# Reading a nanobody interface on a RelE/ParE toxin

The target is a RelE/ParE family toxin from a type II toxin-antitoxin system of Acidobacteriota.

Target sequence: MRRLFLLTPEAKSDLEQILLDIAEDSPDTAERLRQEFYEGLQSLGRLPGIGHYHDELLSRKYRFWNFYSYVVAYVWEARPIQVISVVHGARDLAVFFNLRVGQDT

The site spans a helical surface and a strand near the amino terminus. The binder is a nanobody, numbered sequentially along its chain, and it starts without a reliable docked position.

Starting nanobody: QVQLVETGGGLVQPGGSLKLSCAASGSISSFFSVGWYRQAPGKQRELVATMFNNGGTFSEDSVKGRFTISRDNAKNTVYLQMNSLKPEDTAVYYCNALLISGTLDLYWGQGTQVTVSS

Co-folded model of the target and the binder:
């Protein structure tokens, strides 16, 4: 298997917005974080079980992995793993995930 | 699949200038970032400069004020203008690009040699 992780369109948008917001204030920090996100997600794909459950946020189909102040949510038994969000831990996570996953109609 | 091809390397005297080019096979406006790295003999590859898709740029302290990254979206080309070159700038220079799509796809060129020597 050549790919270790995949991003949903929403997770792609999350990561892009995080990096661009940081780049407006500190391009140096944005570049370092870009590299570390890439390496971190590769590592997560190699060892998907290192994340943890958060039952009040999402079902156990999903695991959560902390990376600096960010929380990465992913479908951990998928191969490659499917990253559904990257969100700053200071946000209201219950509201965030209700909107992200609760949009099934 | 994206291909990146660097040109513009060569031999130059200390204090001289070079302009590196990186031609992309795909639209560079779709990349999240494009950038330049370099690797001197016996050293790890190090970041030189990056340009994000919003136009923001970063340059390493050792080259700040001397090297300028730029892009021409119509030509699908990224540039590195290198001024006031020093022997310490001798390295193979690599173009890279990051595409954020269904994954984080990092593309590398084959590199172009820059040698600063009298």
């Amino acid at each position: 298997m050549r790919r270790l992780f995949l991003l949903t369109p929403e997770a792609k948008s999350d990561l892009e917005q995080i990096l661009l917001d940081i780049a407006e204030d500190s391009p140096d920090t944005a570049e370092r974080l870009r590299q570390e996100f890439y390496e971190g997600l590769q590592s997560l794909g190699r060892l998907p079980g290192i994340g943890h459950y958060h039952d009040e946020l999402l079902s156990r189909k999903y695991r959560f992995w902390n990376f600096y102040s960010y929380v990465v949510a992913y479908v951990w038994e998928a191969r490659p793993i499917q990253v559904i969000s990257v969100v700053h831990g200071a946000r209201d996570l219950a509201v965030f995930f209700n909107l992200r996953v609760g949009q099934d109609t | 699949q994206v291909q990146l091809v660097e040109t513009g390397g060569g031999l130059v005297q200390p204090g001289g200038s070079l302009k590196l080019s990186c031609a992309a096979s795909g639209s560079i406006s779709s990349f999240f970032s494009v950038g330049w790295y370099r690797q001197a003999p016996g050293k790890q590859r190090e970041l030189v400069a990056t340009m994000f898709n919003n136009g923001g740029t970063f340059s390493e302290d050792s080259v700040k004020g001397r090297f300028t990254i730029s892009r021409d979206n119509a030509k699908n080309t990224v540039y590195l203008q290198m001024n006031s070159l020093k022997p310490e700038d001798t390295a193979v220079y690599y173009c890279n690009a990051l595409l954020i799509s269904g994954t984080l796809d990092l593309y590398w060129g084959q590199g172009t040699q820059v040698t600063v020597s009298s």

Every structure and every shift in binding here is computed, not measured. Each mutant is compared with the working design, the best so far. Changed residues are the binder's, and the partners they touch are the target's.

## 1. N96D and T103Y

Neither CDR3 residue, Asn96 or Thr103, has known partners yet. Does this mutant outperform the start?

Result: No, they are predicted to perform alike, and the start stays. The mutant also lacks a dependable pose, leaving no contacts to interpret.

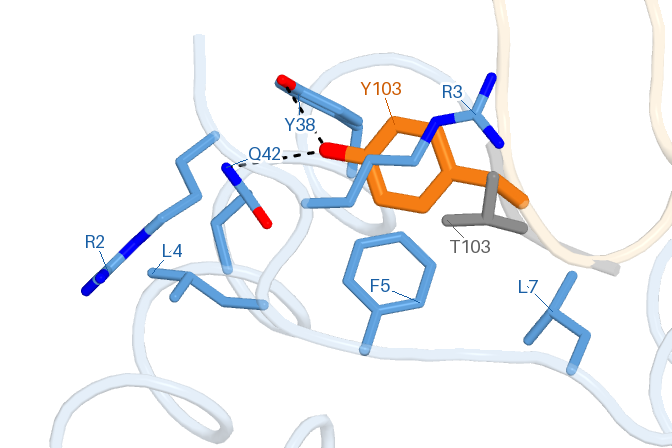
T103Y near target Arg3, Phe5 and Leu7, with the old side chain gray, the new one orange and target residues blue. Throughout, dashed lines are the polar contacts of just the one model drawn; the discussion ignores those that don't recur across predictions.

## 2. S33T and F58S

Ser33 in CDR1 and Phe58 in CDR2 likewise have no established partners. Do these changes make the binder less effective?

Result: No, it is predicted to bind better and becomes the working design. A pose emerges: Thr33 grazes Arg34, while Ser58 lies against Pro27, Asp28 and Glu31, hydrogen-bonding to Asp28. A small hydroxyl group plausibly suits this acidic patch, though either change could contribute.

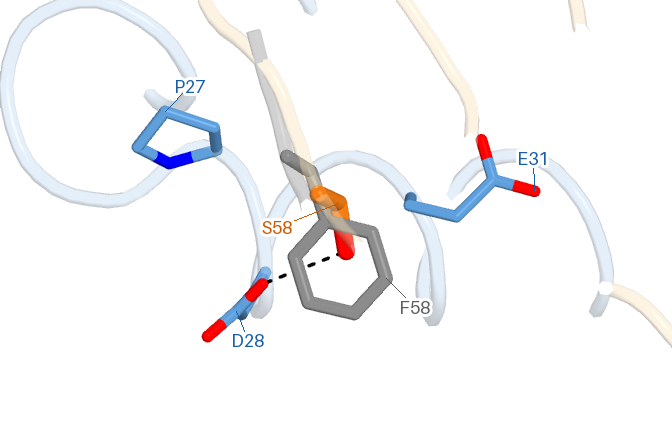
F58S beside target Pro27, Asp28 and Glu31.

## 3. F52M

Phe52 in CDR2 rests on Ala23, Pro27, Ala30 and Glu31. Does methionine loosen the hold?

Result: Yes, the predicted hold is greatly reduced, and Phe52 stays. Docking becomes uncertain. A flexible chain probably cannot replace a broad ring against these small side chains.

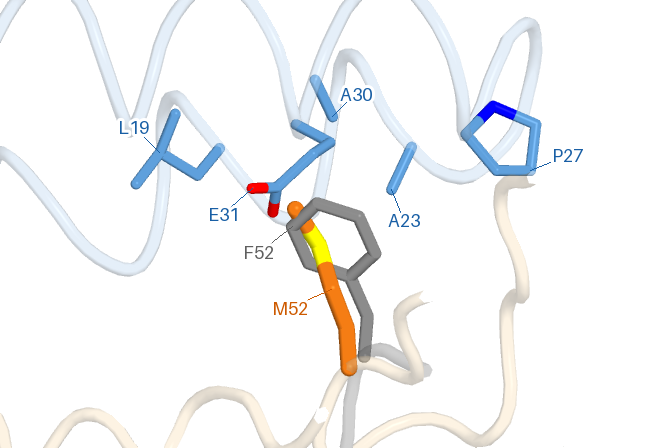
F52M beside target Ala23, Pro27, Ala30 and Glu31.

## 4. S58I

Ser58 touches Pro27, Asp28 and Glu31 and hydrogen-bonds to Asp28. Should isoleucine bind worse?

Result: Yes, it should bind worse, so serine remains. No reliable pose is found. Isoleucine cannot make that bond and, like the original phenylalanine, may be too bulky and greasy here.

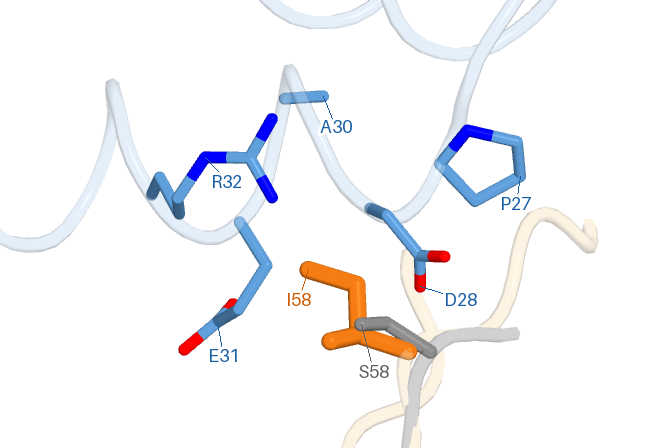
S58I, overlaid on the earlier pose, near target Pro27, Asp28 and Glu31.

## 5. T50S and F52D

In CDR2, Thr50 leans on Glu31, and Phe52 covers the patch around Ala30. Does this mutant deserve priority?

Result: No, predicted binding falls sharply, and we drop it. The pose is no longer trustworthy. Aspartate removes the ring and probably brings negative charge near Glu31, though serine's share is unknown.

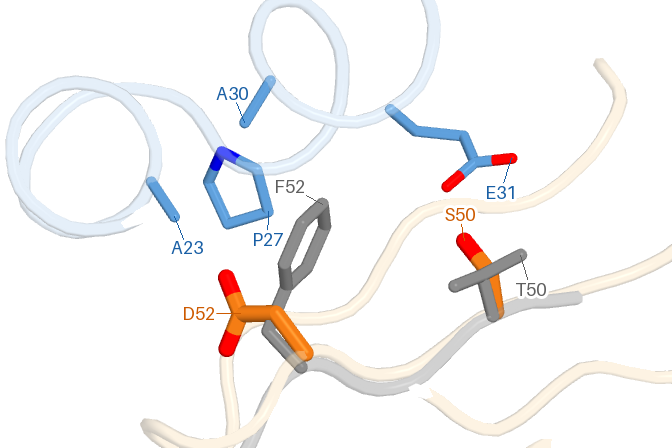
T50S and F52D, overlaid on the earlier pose, near target Ala23, Pro27, Ala30 and Glu31.

## 6. D105Y and L106Y

In CDR3, Asp105 has no lasting partner, and Leu106 touches Tyr38. How do two tyrosines affect binding?

Result: Positively, by prediction, and both are carried forward. Tyr105 packs against Arg3 and hydrogen-bonds to it. Tyr106 keeps the Tyr38 contact and hydrogen-bonds to Arg34. Tyrosine offers arginine both a flat face and a polar tip, which may explain the gain.

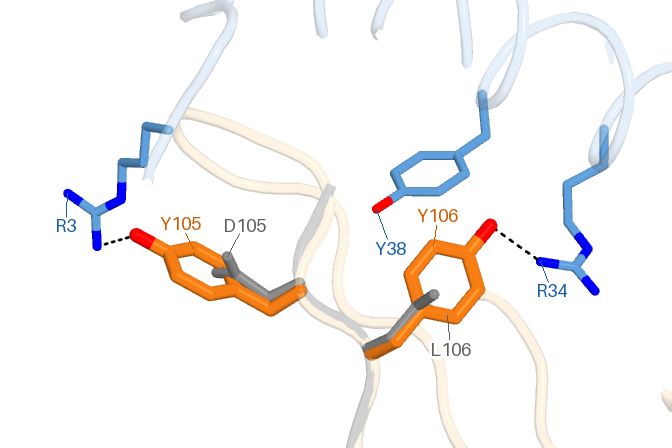
D105Y and L106Y with target Arg3, Arg34 and Tyr38.

## 7. T103S

Thr103 touches Arg3 and hydrogen-bonds to the Phe5 backbone. Does serine outperform it?

Result: Yes, in the prediction, and Ser103 joins the working design. It keeps the Phe5 bond and gives up the Arg3 packing, while the backbone of binder Leu104 gains a hydrogen bond to Arg3. Losing a methyl group may let the loop settle against the strand.

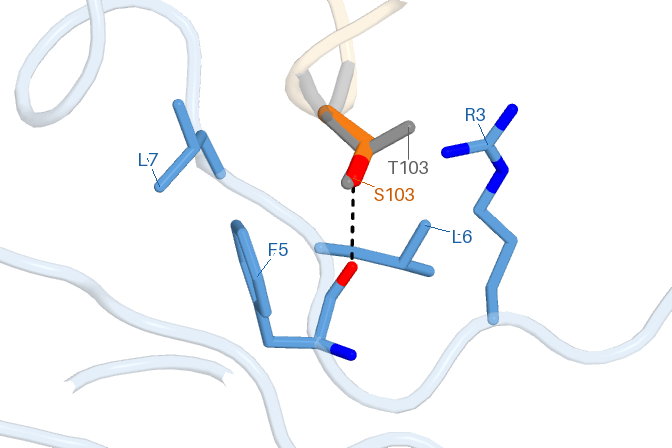
T103S beside target Arg3, Phe5 and Leu7.

## 8. T33S and Y106E

Thr33 skims Arg34, while Tyr106 hydrogen-bonds to Arg34 and packs against Tyr38. Is this mutant less effective?

Result: Yes, far less by prediction, so neither change stays. Ser33 still skims Arg34. Glu106 forms a salt bridge with Arg34 but leaves Tyr38, and Glu31's hydrogen bond shifts from binder Thr50 to binder Tyr37. The charge pair seemingly cannot repay these losses, though the two changes are not separated.

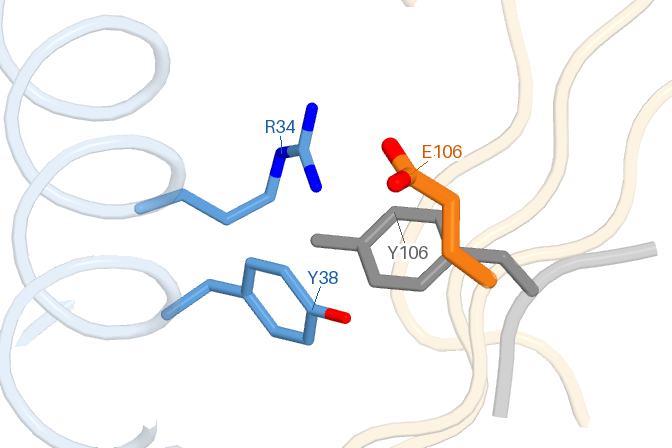
Y106E with target Arg34 and Tyr38.

## 9. T50I

Thr50 now both touches Glu31 and hydrogen-bonds to it. Does isoleucine weaken the hold?

Result: Yes, the modelled hold is much weaker, and Thr50 stays. The mutant finds no dependable position. Isoleucine is branched like threonine but larger and without a hydroxyl, so it likely crowds Glu31 and leaves it unpartnered.

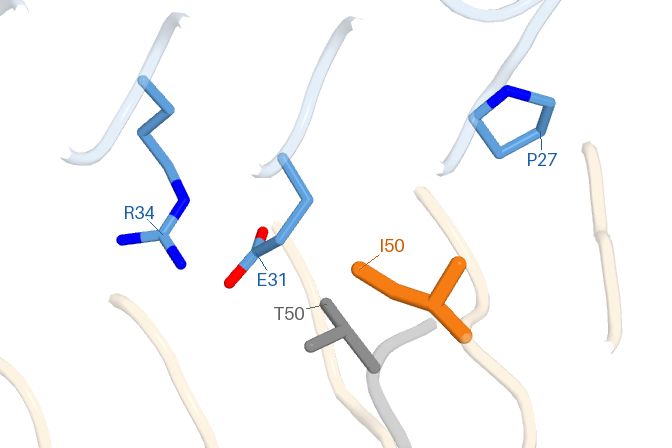
T50I near target Pro27, Glu31 and Arg34.

## 10. S103T and Y105L

Ser103 bonds to the Phe5 backbone, and Tyr105 lies against Arg3. Should this mutant bind worse?

Result: Yes, it is expected to, and we set it aside. Thr103 touches Arg3 but misses the Phe5 bond, Leu105 hardly reaches Arg3, and binder Leu104 loses its backbone bond. This fits the earlier preference for serine, though the lost ring may also matter.

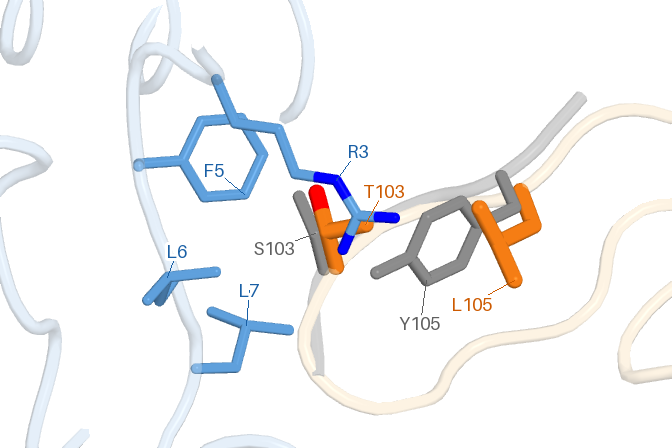
S103T and Y105L beside target Arg3 and Phe5.

## 11. F32L

Phe32 in CDR1 spans Glu16, Leu19 and Leu20. Is leucine worth prioritizing?

Result: No, predicted binding falls, and Phe32 remains. Leu32 keeps both leucines but loses Glu16, and binder Phe52 slips off Pro27. New contacts elsewhere, including binder Tyr37 with Arg34, apparently do not make up for covering less of the helix.

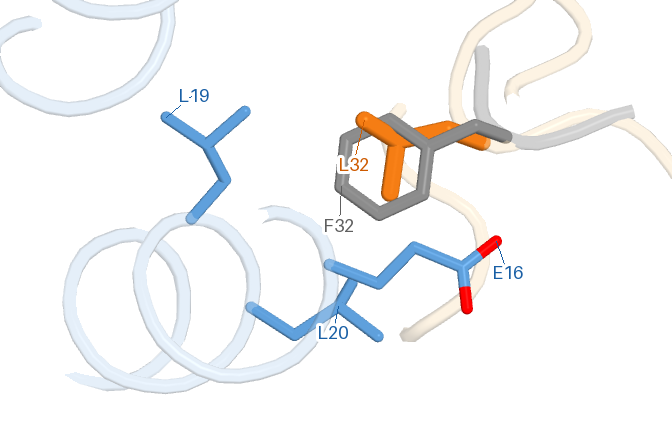
F32L against target Glu16, Leu19 and Leu20.

## 12. N53L and S101I

Asn53 in CDR2 rests on Leu20, and Ser101 in CDR3 brushes Leu7 and Lys12. What is the impact of these two hydrophobic changes?

Result: Strongly negative in the prediction, so both are discarded. Leu53 only grazes Leu20, and Ile101 has no consistent partner. Such modest contact losses do not explain so large a drop.

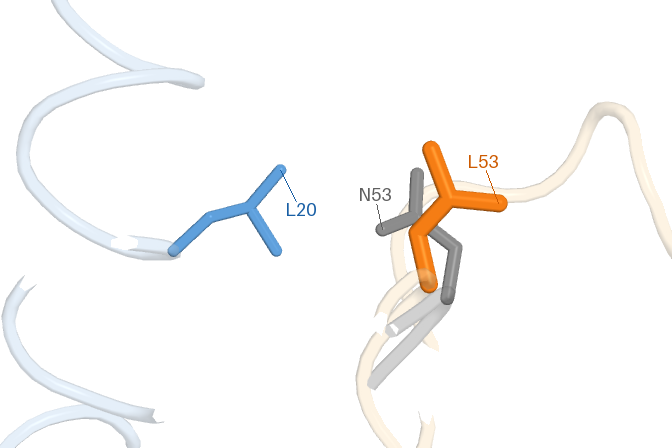
N53L beside target Leu20.

## 13. S103G and Y105D

Ser103 holds the Phe5 backbone, and Tyr105 covers Arg3. Does this mutant outperform the working design?

Result: No, it is predicted to underperform and is not kept. Gly103 only brushes the strand, and binder Leu104 again loses its backbone bond. Asp105 makes a salt bridge with Arg3, which apparently cannot offset the missing bonds and ring.

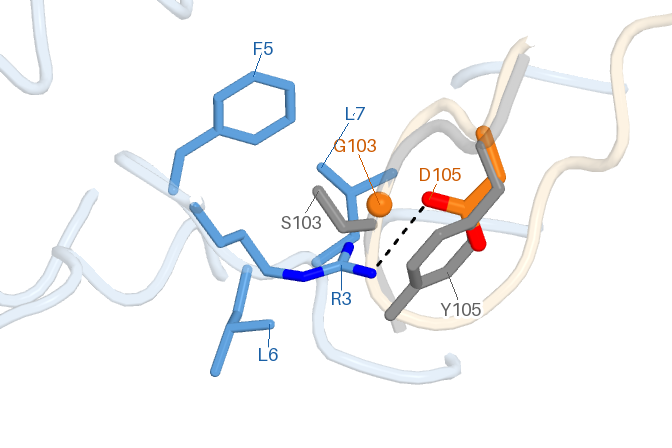
S103G and Y105D near target Arg3, Phe5 and Leu7.

## 14. F32Y and N54T

Phe32 contacts Glu16, Leu19 and Leu20, and Asn54 in CDR2 also meets Leu20. Do these changes make binding less effective?

Result: Yes, much less in the model, and neither is retained. Docking turns unreliable. The tyrosine hydroxyl may fit poorly, or threonine's branch may disturb CDR2. We cannot tell which.

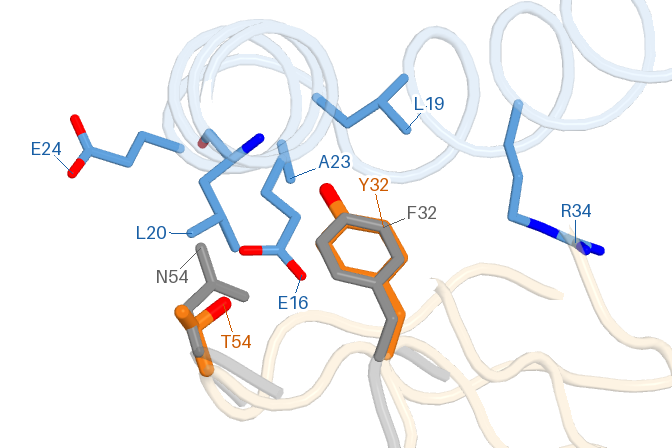
F32Y and N54T near target Glu16, Leu19 and Leu20.

## 15. L104F and Y106W

Leu104 touches Phe5 and Tyr38, and its backbone bonds to Arg3. Tyr106 touches Tyr38 and bonds to Arg34. Do larger side chains reduce the hold?

Result: No, the predicted hold becomes firmer, and this is now the working design. Phe104 keeps leucine's contacts and adds Leu15, while Trp106 stays on Tyr38. Binder Phe32 reaches Arg34, and binder Asn54 bonds to the Leu20 backbone. Fuller packing seems to outweigh the hydrogen bonds lost at 103 and 106.

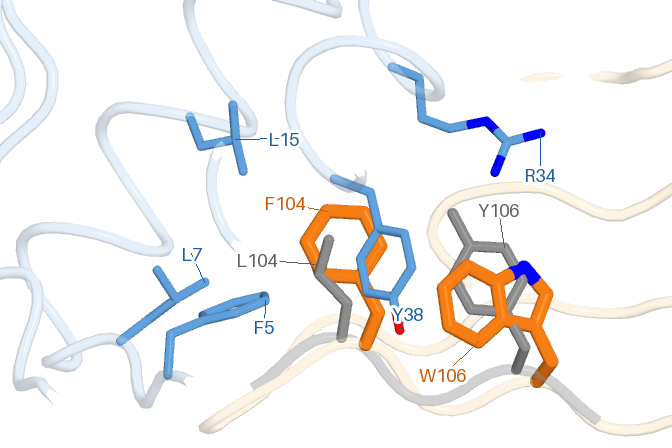
L104F and Y106W among target Phe5, Leu15, Arg34 and Tyr38.

## 16. F52E and Y105F

Phe52 covers Leu20, Ala23, Pro27, Ala30 and Glu31, and Tyr105 rests on Arg3. Should this mutant bind worse?

Result: Yes, it should bind far worse, and the working design stands. No credible pose remains. Glutamate on a largely nonpolar patch beside Glu31 is the likelier cause, although Y105F is untested alone.

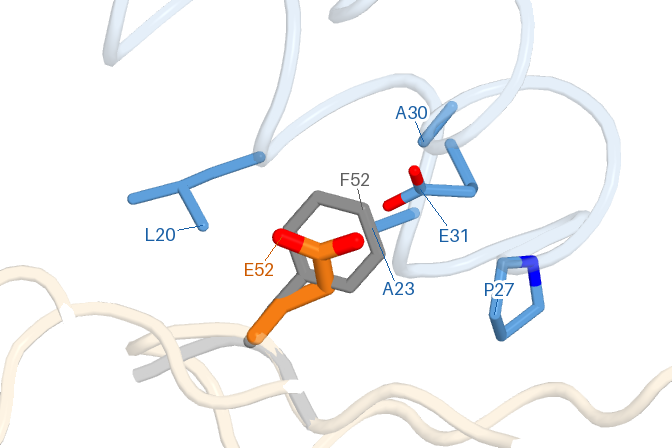
F52E, overlaid on the earlier pose, near target Leu20, Ala23, Pro27, Ala30 and Glu31.

## What does this target want?

The best design comes from mutant 15 and carries S33T, F58S, T103S, L104F, D105Y and L106W. It is predicted to bind far better than the start, with a well-defined interface.

Final nanobody: QVQLVETGGGLVQPGGSLKLSCAASGSISSFFTVGWYRQAPGKQRELVATMFNNGGTSSEDSVKGRFTISRDNAKNTVYLQMNSLKPEDTAVYYCNALLISGSFYWYWGQGTQVTVSS

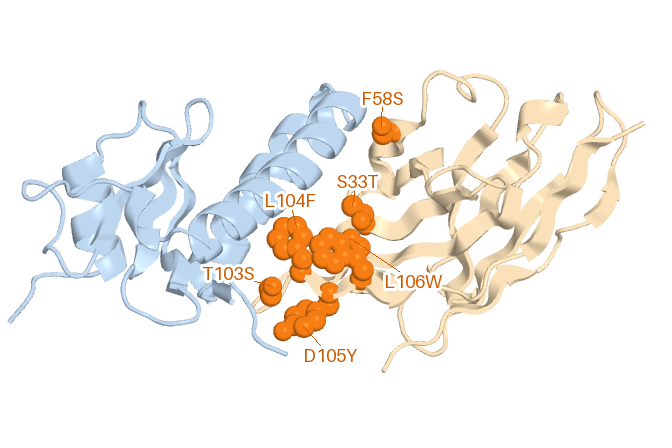
The final complex, with the target pale blue, the binder pale orange and side chains that differ from the start as orange spheres.

On the helices, the predictions favor binder Phe32 over target Leu19 and Leu20, and binder Phe52 over the patch from Leu20 to Glu31. The target's acids suit small hydroxyl-bearing partners: Thr50 for Glu31 and Ser58 for Asp28, which also pairs with the binder's framework Lys64.

In CDR3, the predictions favor serine at 103, near backbone hydrogen bonds from binder Gly102 to target Leu7 and from binder Phe104 to target Arg3. They also favor aromatic rings, though these were only tested in pairs: Phe104 against target Phe5, Leu15 and Tyr38, Tyr105 against Arg3, and Trp106 against Tyr38.

They argue against replacing binder Phe32 or Phe52, putting bulky hydrophobic residues at 50 or 58, and trading the rings at 105 or 106 for salt bridges.